# Reshaping a nanobody against CheY

The starting design is a 118-residue nanobody that lays its CDR3 loop along the edge of a beta sheet in the chemotaxis protein CheY from Desulfovibrionales. Every structure here is computed, and every verdict on binding comes from a prediction of interface quality, not from a measurement.

Target sequence: MPMLIVADDSMFQRFQSAKTAKEAGFEVIEAKDGAECLRLLREHHPDVLLLDLNMPDPGGVAVLEALAAEAADVRVCVVTADIQETTKARCLELGARAFLNKPVDHDVLRRMLADLLAECGC

Starting nanobody: EVQLVESGGGLVQPGGSLRLSCTASGMLSNIDSMGWYRQAPGNQRELAATITSGGSIKYADSVKGRFTISRDKNTVYLQMNSLKPEDTAVYYCHLLLQPLPDLLYNYWGQGTQVTVSS

Folding the sequences together gives this model.
């Protein structure tokens, strides 16, 4: 069963994203901030990370920087409300696999997760 | 499954030329942009050139006037002229797909080495 971490400091957004990911067939772990996210990444080595950028330090970009420095092979999908072109460019350069604008459309998230599962399947 | 295949790298003397190519294949949605990034040892990956589906082109300042990007369907090319030792890097093909207006997918090739030395 593929594993997904959802990292978002909004309890409501984290719950909604976790629900959609479970329905899509993932085993889901929730992280409420960047520090917890980094710890869980090391413990579980998930297949996918749904990563909000707007978290208290360490924020989402800092998490991406840590993953890039370790050459981690987790697929990071950035989910964020406020996308400066420079921030988007930075995330893509760091290797974010996907970029999804908030507010999260449930059908769009489901589509993205289905596409990621198809890439992992044989 | 989407795949990127790069070619055209190699060893060349200063002042020489190389042409990189990269073909995207698989289940491609709408292409937002294709391009080339490069990474020298010890440095971060940086933009060299990008071309959008609408034909807009952007170059890094360090390559303007020497590099030319072009695209034919699912293949992007980088013509590199007047090469300098500082252009030595692994060049990565970059593909940005936009399957839906709110959703972007980011893909990288495995990279091709360009070495410029005497």
């Amino acid at each position: 069963m593929p594993m997904l971490i959802v990292a978002d400091d909004s309890m409501f957004q984290r719950f909604q994203s976790a629900k959609t990911a479970k329905e899509a067939g993932f085993e889901v772990i929730e992280a409420k901030d960047g520090a917890e996210c980094l710890r869980l990444l090391r413990e579980h080595h998930p297949d996918v990370l749904l990563l909000d950028l707007n978290m208290p330090d360490p924020g989402g970009v800092a998490v991406l920087e840590a993953l890039a420095a370790e050459a981690a092979d987790v697929r990071v999908c950035v989910v964020t409300a406020d996308i400066q072109e420079t921030t988007k460019a930075r995330c893509l350069e760091l290797g974010a696999r996907a970029f999804l604008n908030k507010p999260v459309d449930h059908d769009v998230l489901r589509r993205m997760l289905a596409d990621l599962l198809a890439e992992c399947g044989c | 499954e989407v795949q990127l295949v790069e070619s055209g790298g190699g060893l060349v003397q200063p002042g020489g030329s190389l042409r990189l190519s990269c073909t995207a294949s698989g289940m491609l949605s709408n292409i937002d942009s294709m391009g080339w990034y490069r990474q020298a040892p010890g440095n971060q990956r940086e933009l060299a050139a990008t071309i959008t589906s609408g034909g807009s082109i952007k170059y890094a300042d360090s390559v303007k006037g020497r590099f030319t990007i072009s695209r034919d369907k699912n293949t992007v090319y980088l013509q590199m002229n007047s090469l300098k030792p500082e252009d030595t890097a692994v060049y990565y093909c970059h593909l940005l797909l936009q399957p839906l207006p709110d959703l972007l997918y980011n893909y990288w090739g495995q990279g091709t080495q360009v070495t410029v030395s005497s």

Residues are numbered sequentially along each chain, not by an antibody scheme. The binder's N102-to-be position aside, its loop is easiest to read as a strand: D102, L104 and N106 form backbone hydrogen bonds with the target's N101, F99 and R97. Between them, binder L103 and Y105 face the target's V108 and M112. On the other side, binder Y37 and L96 rest against a target helix at E93 and L92. This design is the first running best, and every change below is to the binder.

## D102->N + L103->F

D102 pairs with the target's N101, while L103 nestles against the target's L100, V108 and M112. What happens with a neutral amide and an aromatic ring in their places? The candidate comes out far behind in the prediction. N102 keeps the backbone bond, but F103 loses contact with target L100, so the ring may fit this hydrophobic patch less well.

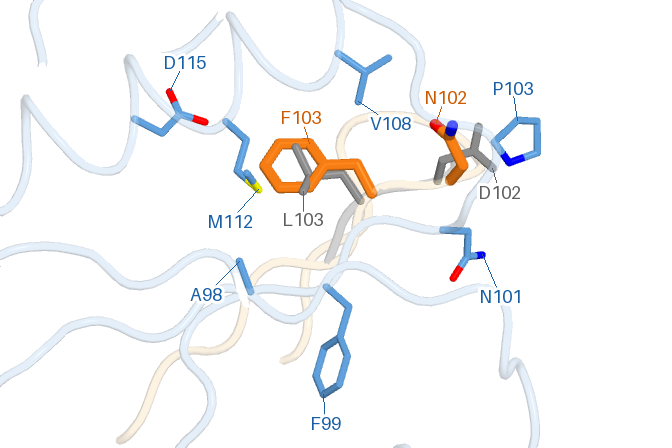
L103->F and D102->N near target N101, V108 and M112, with old side chains in gray, new ones in orange and target residues in blue. Here and below, any dashes link polar atoms that lie close in one sampled model; the discussion ignores those that don't recur across predictions.

## L104->I + Y105->P

L104 touches the target's K88 and F99, and Y105 lies against its A98 and M112 while hydrogen bonding to D115. How do isoleucine and proline fare here? The modelled interface deteriorates sharply, leaving no reliable placement of the binder. Proline restricts the backbone and could distort the paired strand, though isoleucine may share the blame.

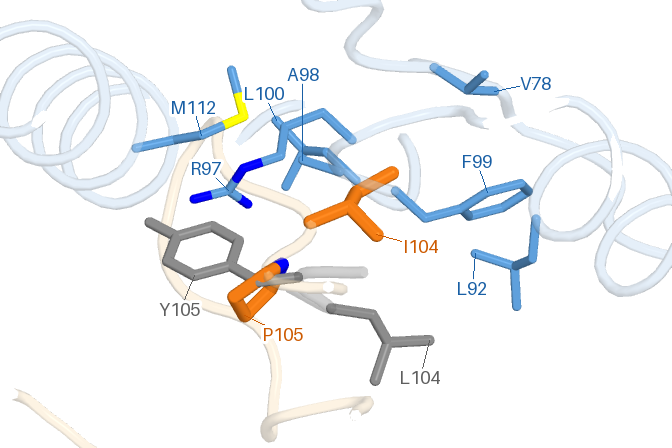
L104->I and Y105->P, overlaid on the earlier pose, near target R97, A98, F99 and M112.

## L104->T + Y105->H

Suppose the same two residues, with their contacts to target F99 and M112, become smaller and more polar? Predicted binding is weaker. T104 hydrogen bonds to the target's K88, and H105 to its R97 and D115, but side-chain packing on F99 and A98 disappears. The added polar bonds apparently fail to repay that loss.

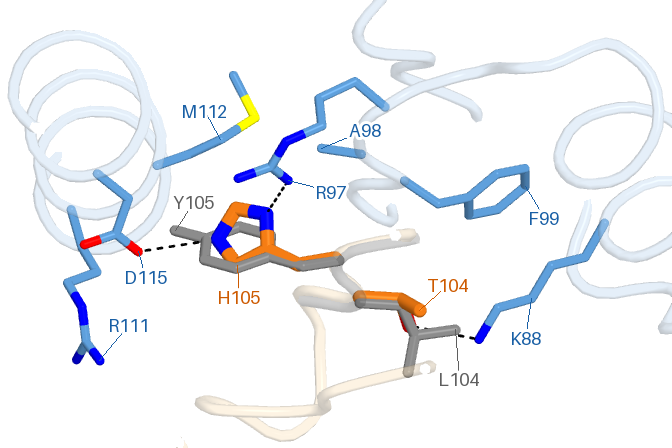
Y105->H and L104->T beside target K88, R97, F99 and D115.

## L96->W + L103->W

L96 leans on the target's L92, and L103 occupies the patch around its M112. What does tryptophan do at both sites? The pair is predicted to destabilize the complex severely, and no trustworthy pose emerges. Either bulky ring could hold the loop away from the target strand.

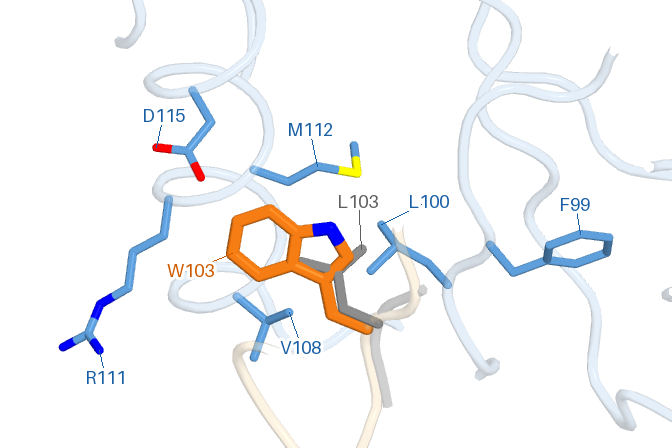
L103->W near target L100, V108 and M112.

## D102->N + Y107->F

D102 sits against the target's N101, and Y107 hydrogen bonds to its R97 and E119. What follows from removing a charge and a hydroxyl? This candidate comes out ahead in the prediction and becomes the running best. N102 retains the backbone bond, and F107 rests on R97 without the hydrogen bonds. These contacts do not explain the gain, but the tolerance of N102 points to phenylalanine as the likelier problem in the first candidate.

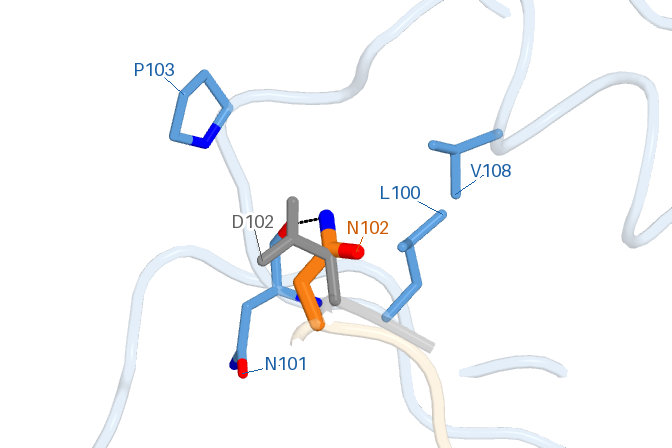
D102->N beside target L100, N101 and V108.

## Y105->D + F107->E

Y105 reaches the target's M112 and D115, and F107 lies on its R97. How does the target receive two acids instead? Predicted binding is far weaker, with no dependable pose. Although R97 is positive, the new carboxylates may be repelled by target D115 and E119.

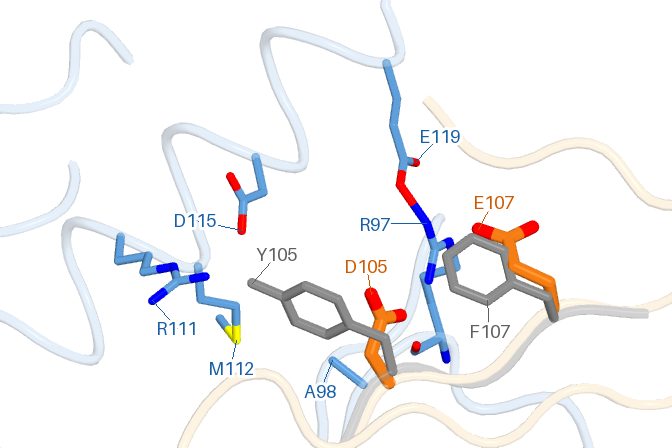
Y105->D and F107->E, overlaid on the earlier pose, near target R97, D115 and E119.

## N102->V + L103->T

N102 bonds to the backbone of target N101, and L103 spans target L100, V108 and M112. Beta-branched residues often suit strands, but do they suit this one? The modelled interface deteriorates greatly. V102 preserves the backbone bond, yet T103 reaches only M112, and binder Y105 slips off target A98. Threonine is probably too short and polar for the patch.

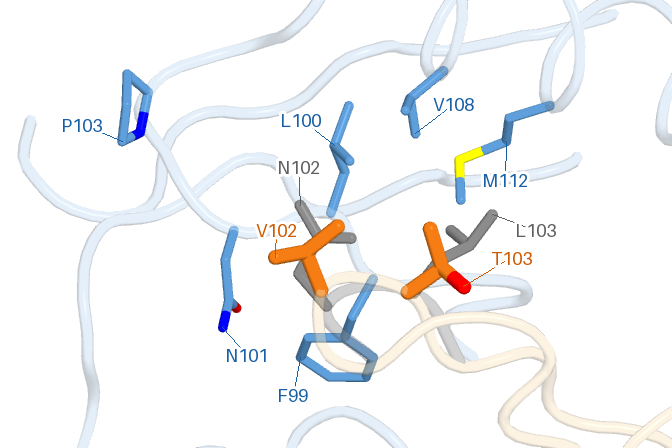
N102->V and L103->T near target L100, N101, V108 and M112.

## L100->I + Y105->G

The binder's L100 touches target V108, and Y105 covers target A98 and M112. What comes of rebranching one side chain and deleting the other? The candidate falls well behind in the prediction. I100 still meets V108, while G105 only grazes target R97 and A98. Glycine's flexibility may loosen the strand.

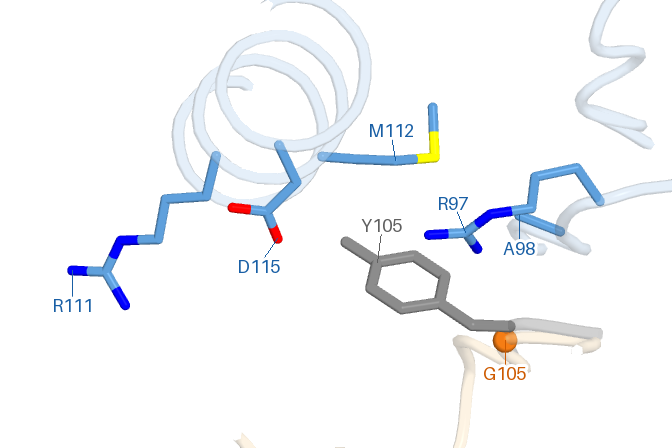
Y105->G near target R97, A98, M112 and D115.

## Y105->D + N106->L

Y105 hydrogen bonds to target D115, and the N106 side chain to the backbone of target L92 and A96. What if the first turns acidic and the second hydrophobic? The changes are predicted to destabilize the complex heavily, and the binder finds no convincing position. Aspartate again risks repulsion from D115, and leucine offers no side-chain hydrogen bonds.

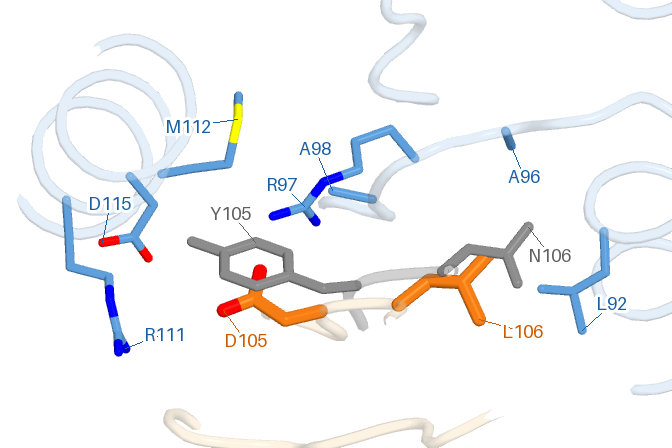
N106->L and Y105->D near target L92, A96, R97 and D115.

## K58->L + N106->D

K58, in CDR2, has no persistent contact with the target, whereas N106 is tucked against target L92, A96 and R97. Where does removing a positive charge and adding a negative one lead? The modelled interface improves, and both changes enter the running best.

L58 now packs against the target helix at E85 and T86. D106 gives up the side-chain bonds to L92 and A96 but stays paired with R97. Binder D32 gains a salt bridge to target K88, Y37 reaches target L92, and L47 forms a backbone hydrogen bond to target E93. Meanwhile, binder L96, L104 and F107 lose their packing on target L92, K88 and R97, respectively. A broader hold on the helix may explain the gain, though neither change is tested alone.

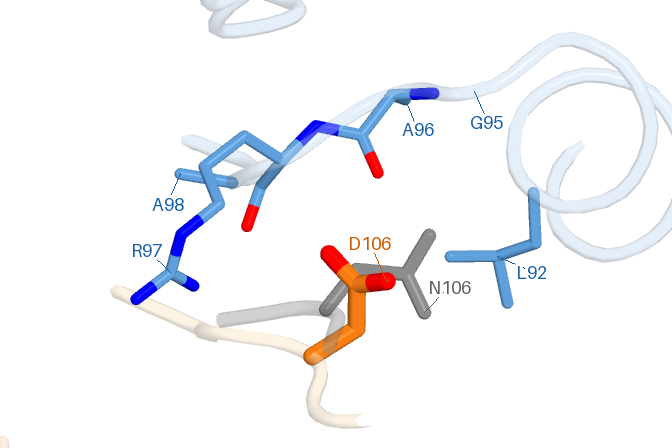
N106->D beside target L92, A96 and R97.

## L96->P + L103->F

L96 now rests on the target's K88, and L103 remains against its L100, V108 and M112. How do proline and phenylalanine behave in this setting? Predicted binding is much weaker, and the pose is unresolved. Proline may disturb the base of CDR3, while phenylalanine may again be a poor match for the patch.

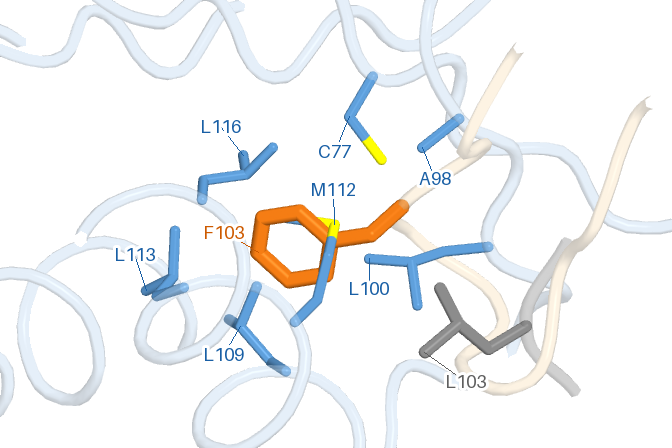
L103->F, overlaid on the earlier pose, near target A98, L100 and M112.

## L100->A + D106->Q

Binder L100 contacts target V108 and R111, and D106 lies against target L92 and R97. What is the effect of shortening one and making the other a longer amide? The candidate comes out behind in the prediction. The pose shifts, and A100 keeps only V108. Q106 hydrogen bonds to the backbone of target L92 and A96, but binder D32 loses its salt bridge and Y37 leaves the helix. Those helix contacts may be worth more than the recovered bonds.

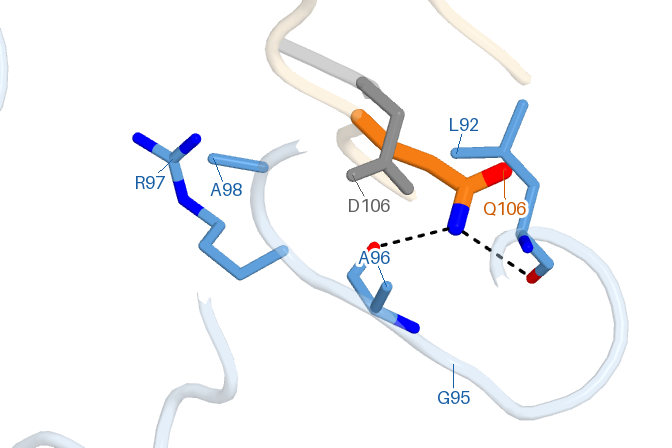
D106->Q beside target L92, A96 and R97.

## P99->A + Y105->V

P99 only brushes the target's R111, while Y105 engages its A98, M112 and D115. How does the complex respond to two small aliphatic residues? They are predicted to stabilize it, and this candidate becomes the running best. A99 has no lasting target contact, and V105 just skims target R97 and A98. Binder L47 adds packing on target E93, although D32 comes near the like-charged target E85.

The contacts offer little explanation. Valine may support the strand shape, or losing proline may relax the loop. In this background, at least, the tyrosine is dispensable.

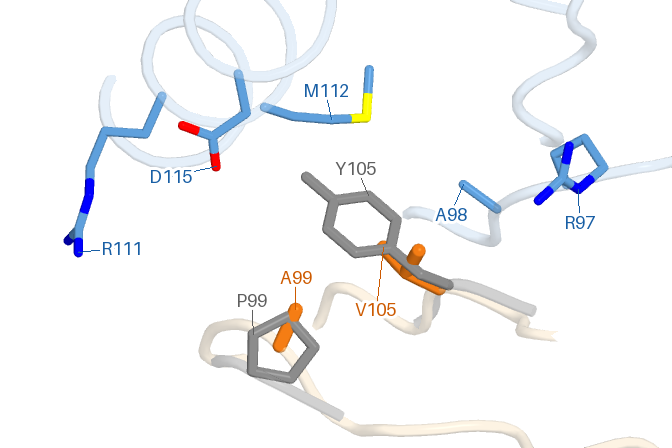
Y105->V and P99->A near target R97, A98, R111 and M112.

## N102->V + L104->P

N102 and L104 pair through their backbones with target N101 and F99. What do valine and proline make of that pairing? The modelled interface deteriorates drastically, with no credible pose. Proline has no backbone NH to donate, so it probably disrupts the pairing with F99.

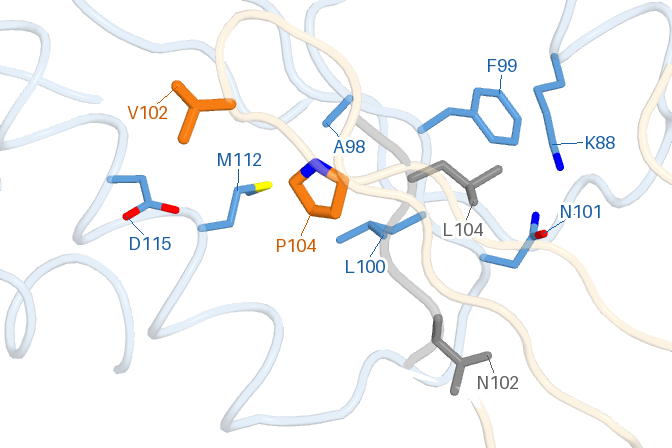
L104->P and N102->V near target F99, L100 and N101.

## N102->Y + L103->V

N102 lies against target N101, and L103 against target L100, V108 and M112. What if the first grows and the second shrinks? This candidate ends up far behind in the prediction and cannot be placed with confidence. Valine may lack leucine's reach, although the tyrosine could also interfere.

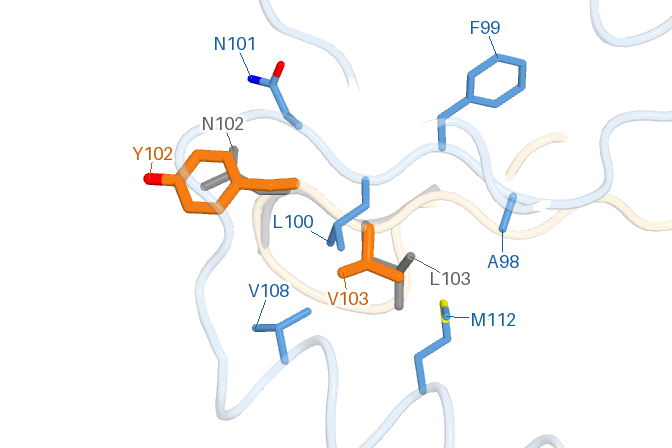
N102->Y and L103->V, overlaid on the earlier pose, near target N101, V108 and M112.

## L96->T + V105->I

L96 packs against target K88, and V105 lightly touches target R97 and A98. How much do a hydroxyl and an extra carbon matter? Predicted binding is substantially weaker. Binder T96 and S33 both hydrogen bond to K88, and I105 remains peripheral, but the salt bridge between binder D106 and target R97 is lost. That loss may contribute, though the contacts hardly account for so large a drop.

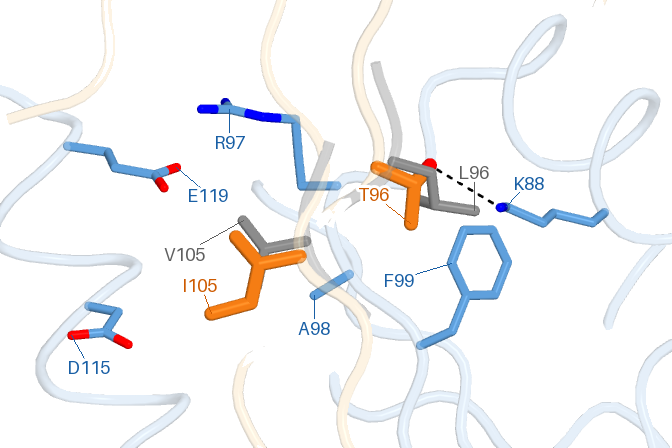
L96->T and V105->I near target K88, R97 and A98.

## L100->F + L104->R

Binder L100 meets target V108 and R111, and L104 sits on target F99. What do a ring and a long cation bring? They are predicted to destabilize the complex greatly, and no reliable arrangement is found. Arginine would put positive charge near target K88, and phenylalanine may crowd the loop tip.

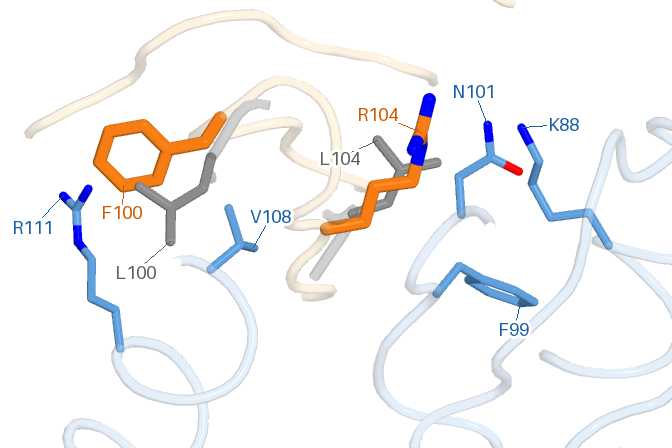
L100->F and L104->R, overlaid on the earlier pose, near target K88, F99, V108 and R111.

## L104->V + V105->N

L104 covers target F99, while V105 makes only glancing contact with target R97 and A98. How does a valine followed by an asparagine compare? The modelled interface deteriorates badly, leaving the pose uncertain. Valine may fall short of F99, and asparagine is generally less inclined to form a strand.

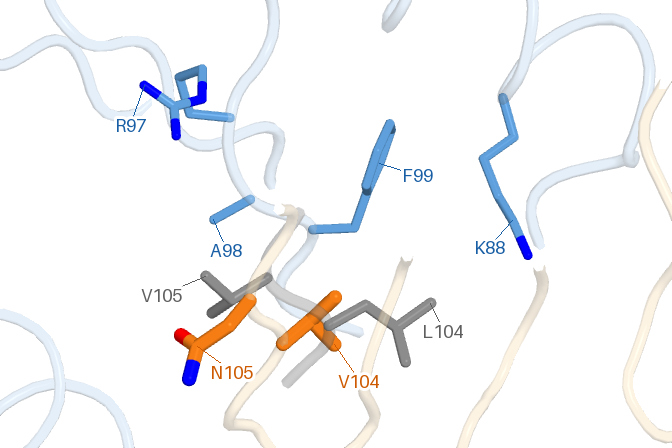
L104->V and V105->N, overlaid on the earlier pose, near target R97, A98 and F99.

## L104->V + D106->Y

L104 packs on target F99, and D106 forms a salt bridge with target R97. What happens when bulk moves from the first position to the second? The candidate trails by a wide margin in the prediction. V104 keeps its backbone bond but loses the packing. Y106 spreads across target C91, L92 and A96 through F99, and hydrogen bonds to the backbone of K88. However, binder D32 and L47 lose their hold on target K88 and E93, and the R97 salt bridge is gone. The ring may gain local contact at the expense of the wider fit.

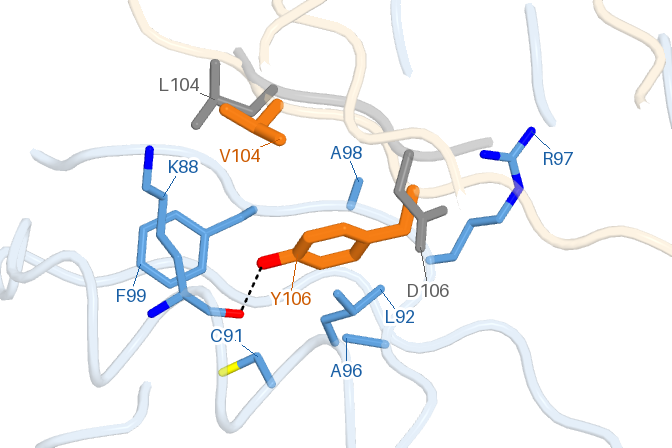
D106->Y and L104->V near target K88, L92, R97 and F99.

## The final design and what CheY favors

The best design overall carries K58->L + P99->A + D102->N + Y105->V + N106->D + Y107->F. It comes out far ahead of the start in the prediction, with a confidently modelled interface.

Final nanobody: EVQLVESGGGLVQPGGSLRLSCTASGMLSNIDSMGWYRQAPGNQRELAATITSGGSILYADSVKGRFTISRDKNTVYLQMNSLKPEDTAVYYCHLLLQALPNLLVDFWGQGTQVTVSS

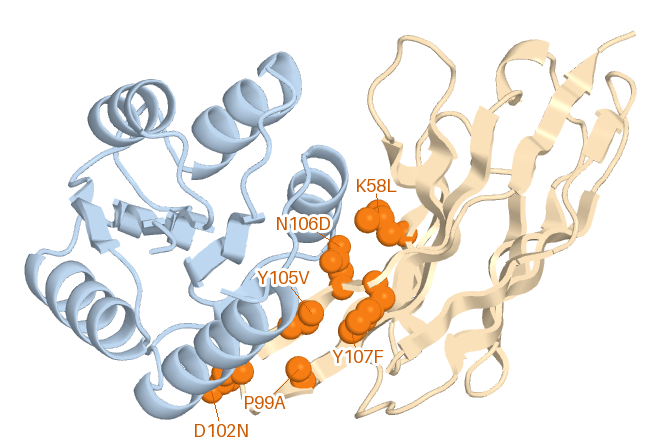
The whole final complex, with the target in pale blue, the binder in pale orange and side chains that differ from the start as orange spheres.

The predictions favor a CDR3 that extends the target's sheet, with binder positions 102, 104 and 106 pairing with target N101, F99 and R97. They favor leucine at 103 for the patch of target L100, V108 and M112, and at 104 for target F99. Leucines at binder 96 and 100 flank this strand, touching target K88 and V108. Every candidate that replaces one of these four leucines falls behind, though always alongside a second change.

The favored design also holds the neighboring helix. Binder Y37, L47 and H94 meet target L92 and E93, while T52 and a hydrophobic L58 meet target E85 and T86. Acids at binder 32 and 106 complement target K88 and R97. Asparagine serves at 102, and valine at 105 is sufficient when combined with alanine at 99.

The predictions discourage proline or glycine within the paired strand, rings or shorter side chains at 103, and acids facing target D115 and E119. They also disfavor extra hydrogen bonds or bulk that come at the cost of leucine packing or the hold on the helix.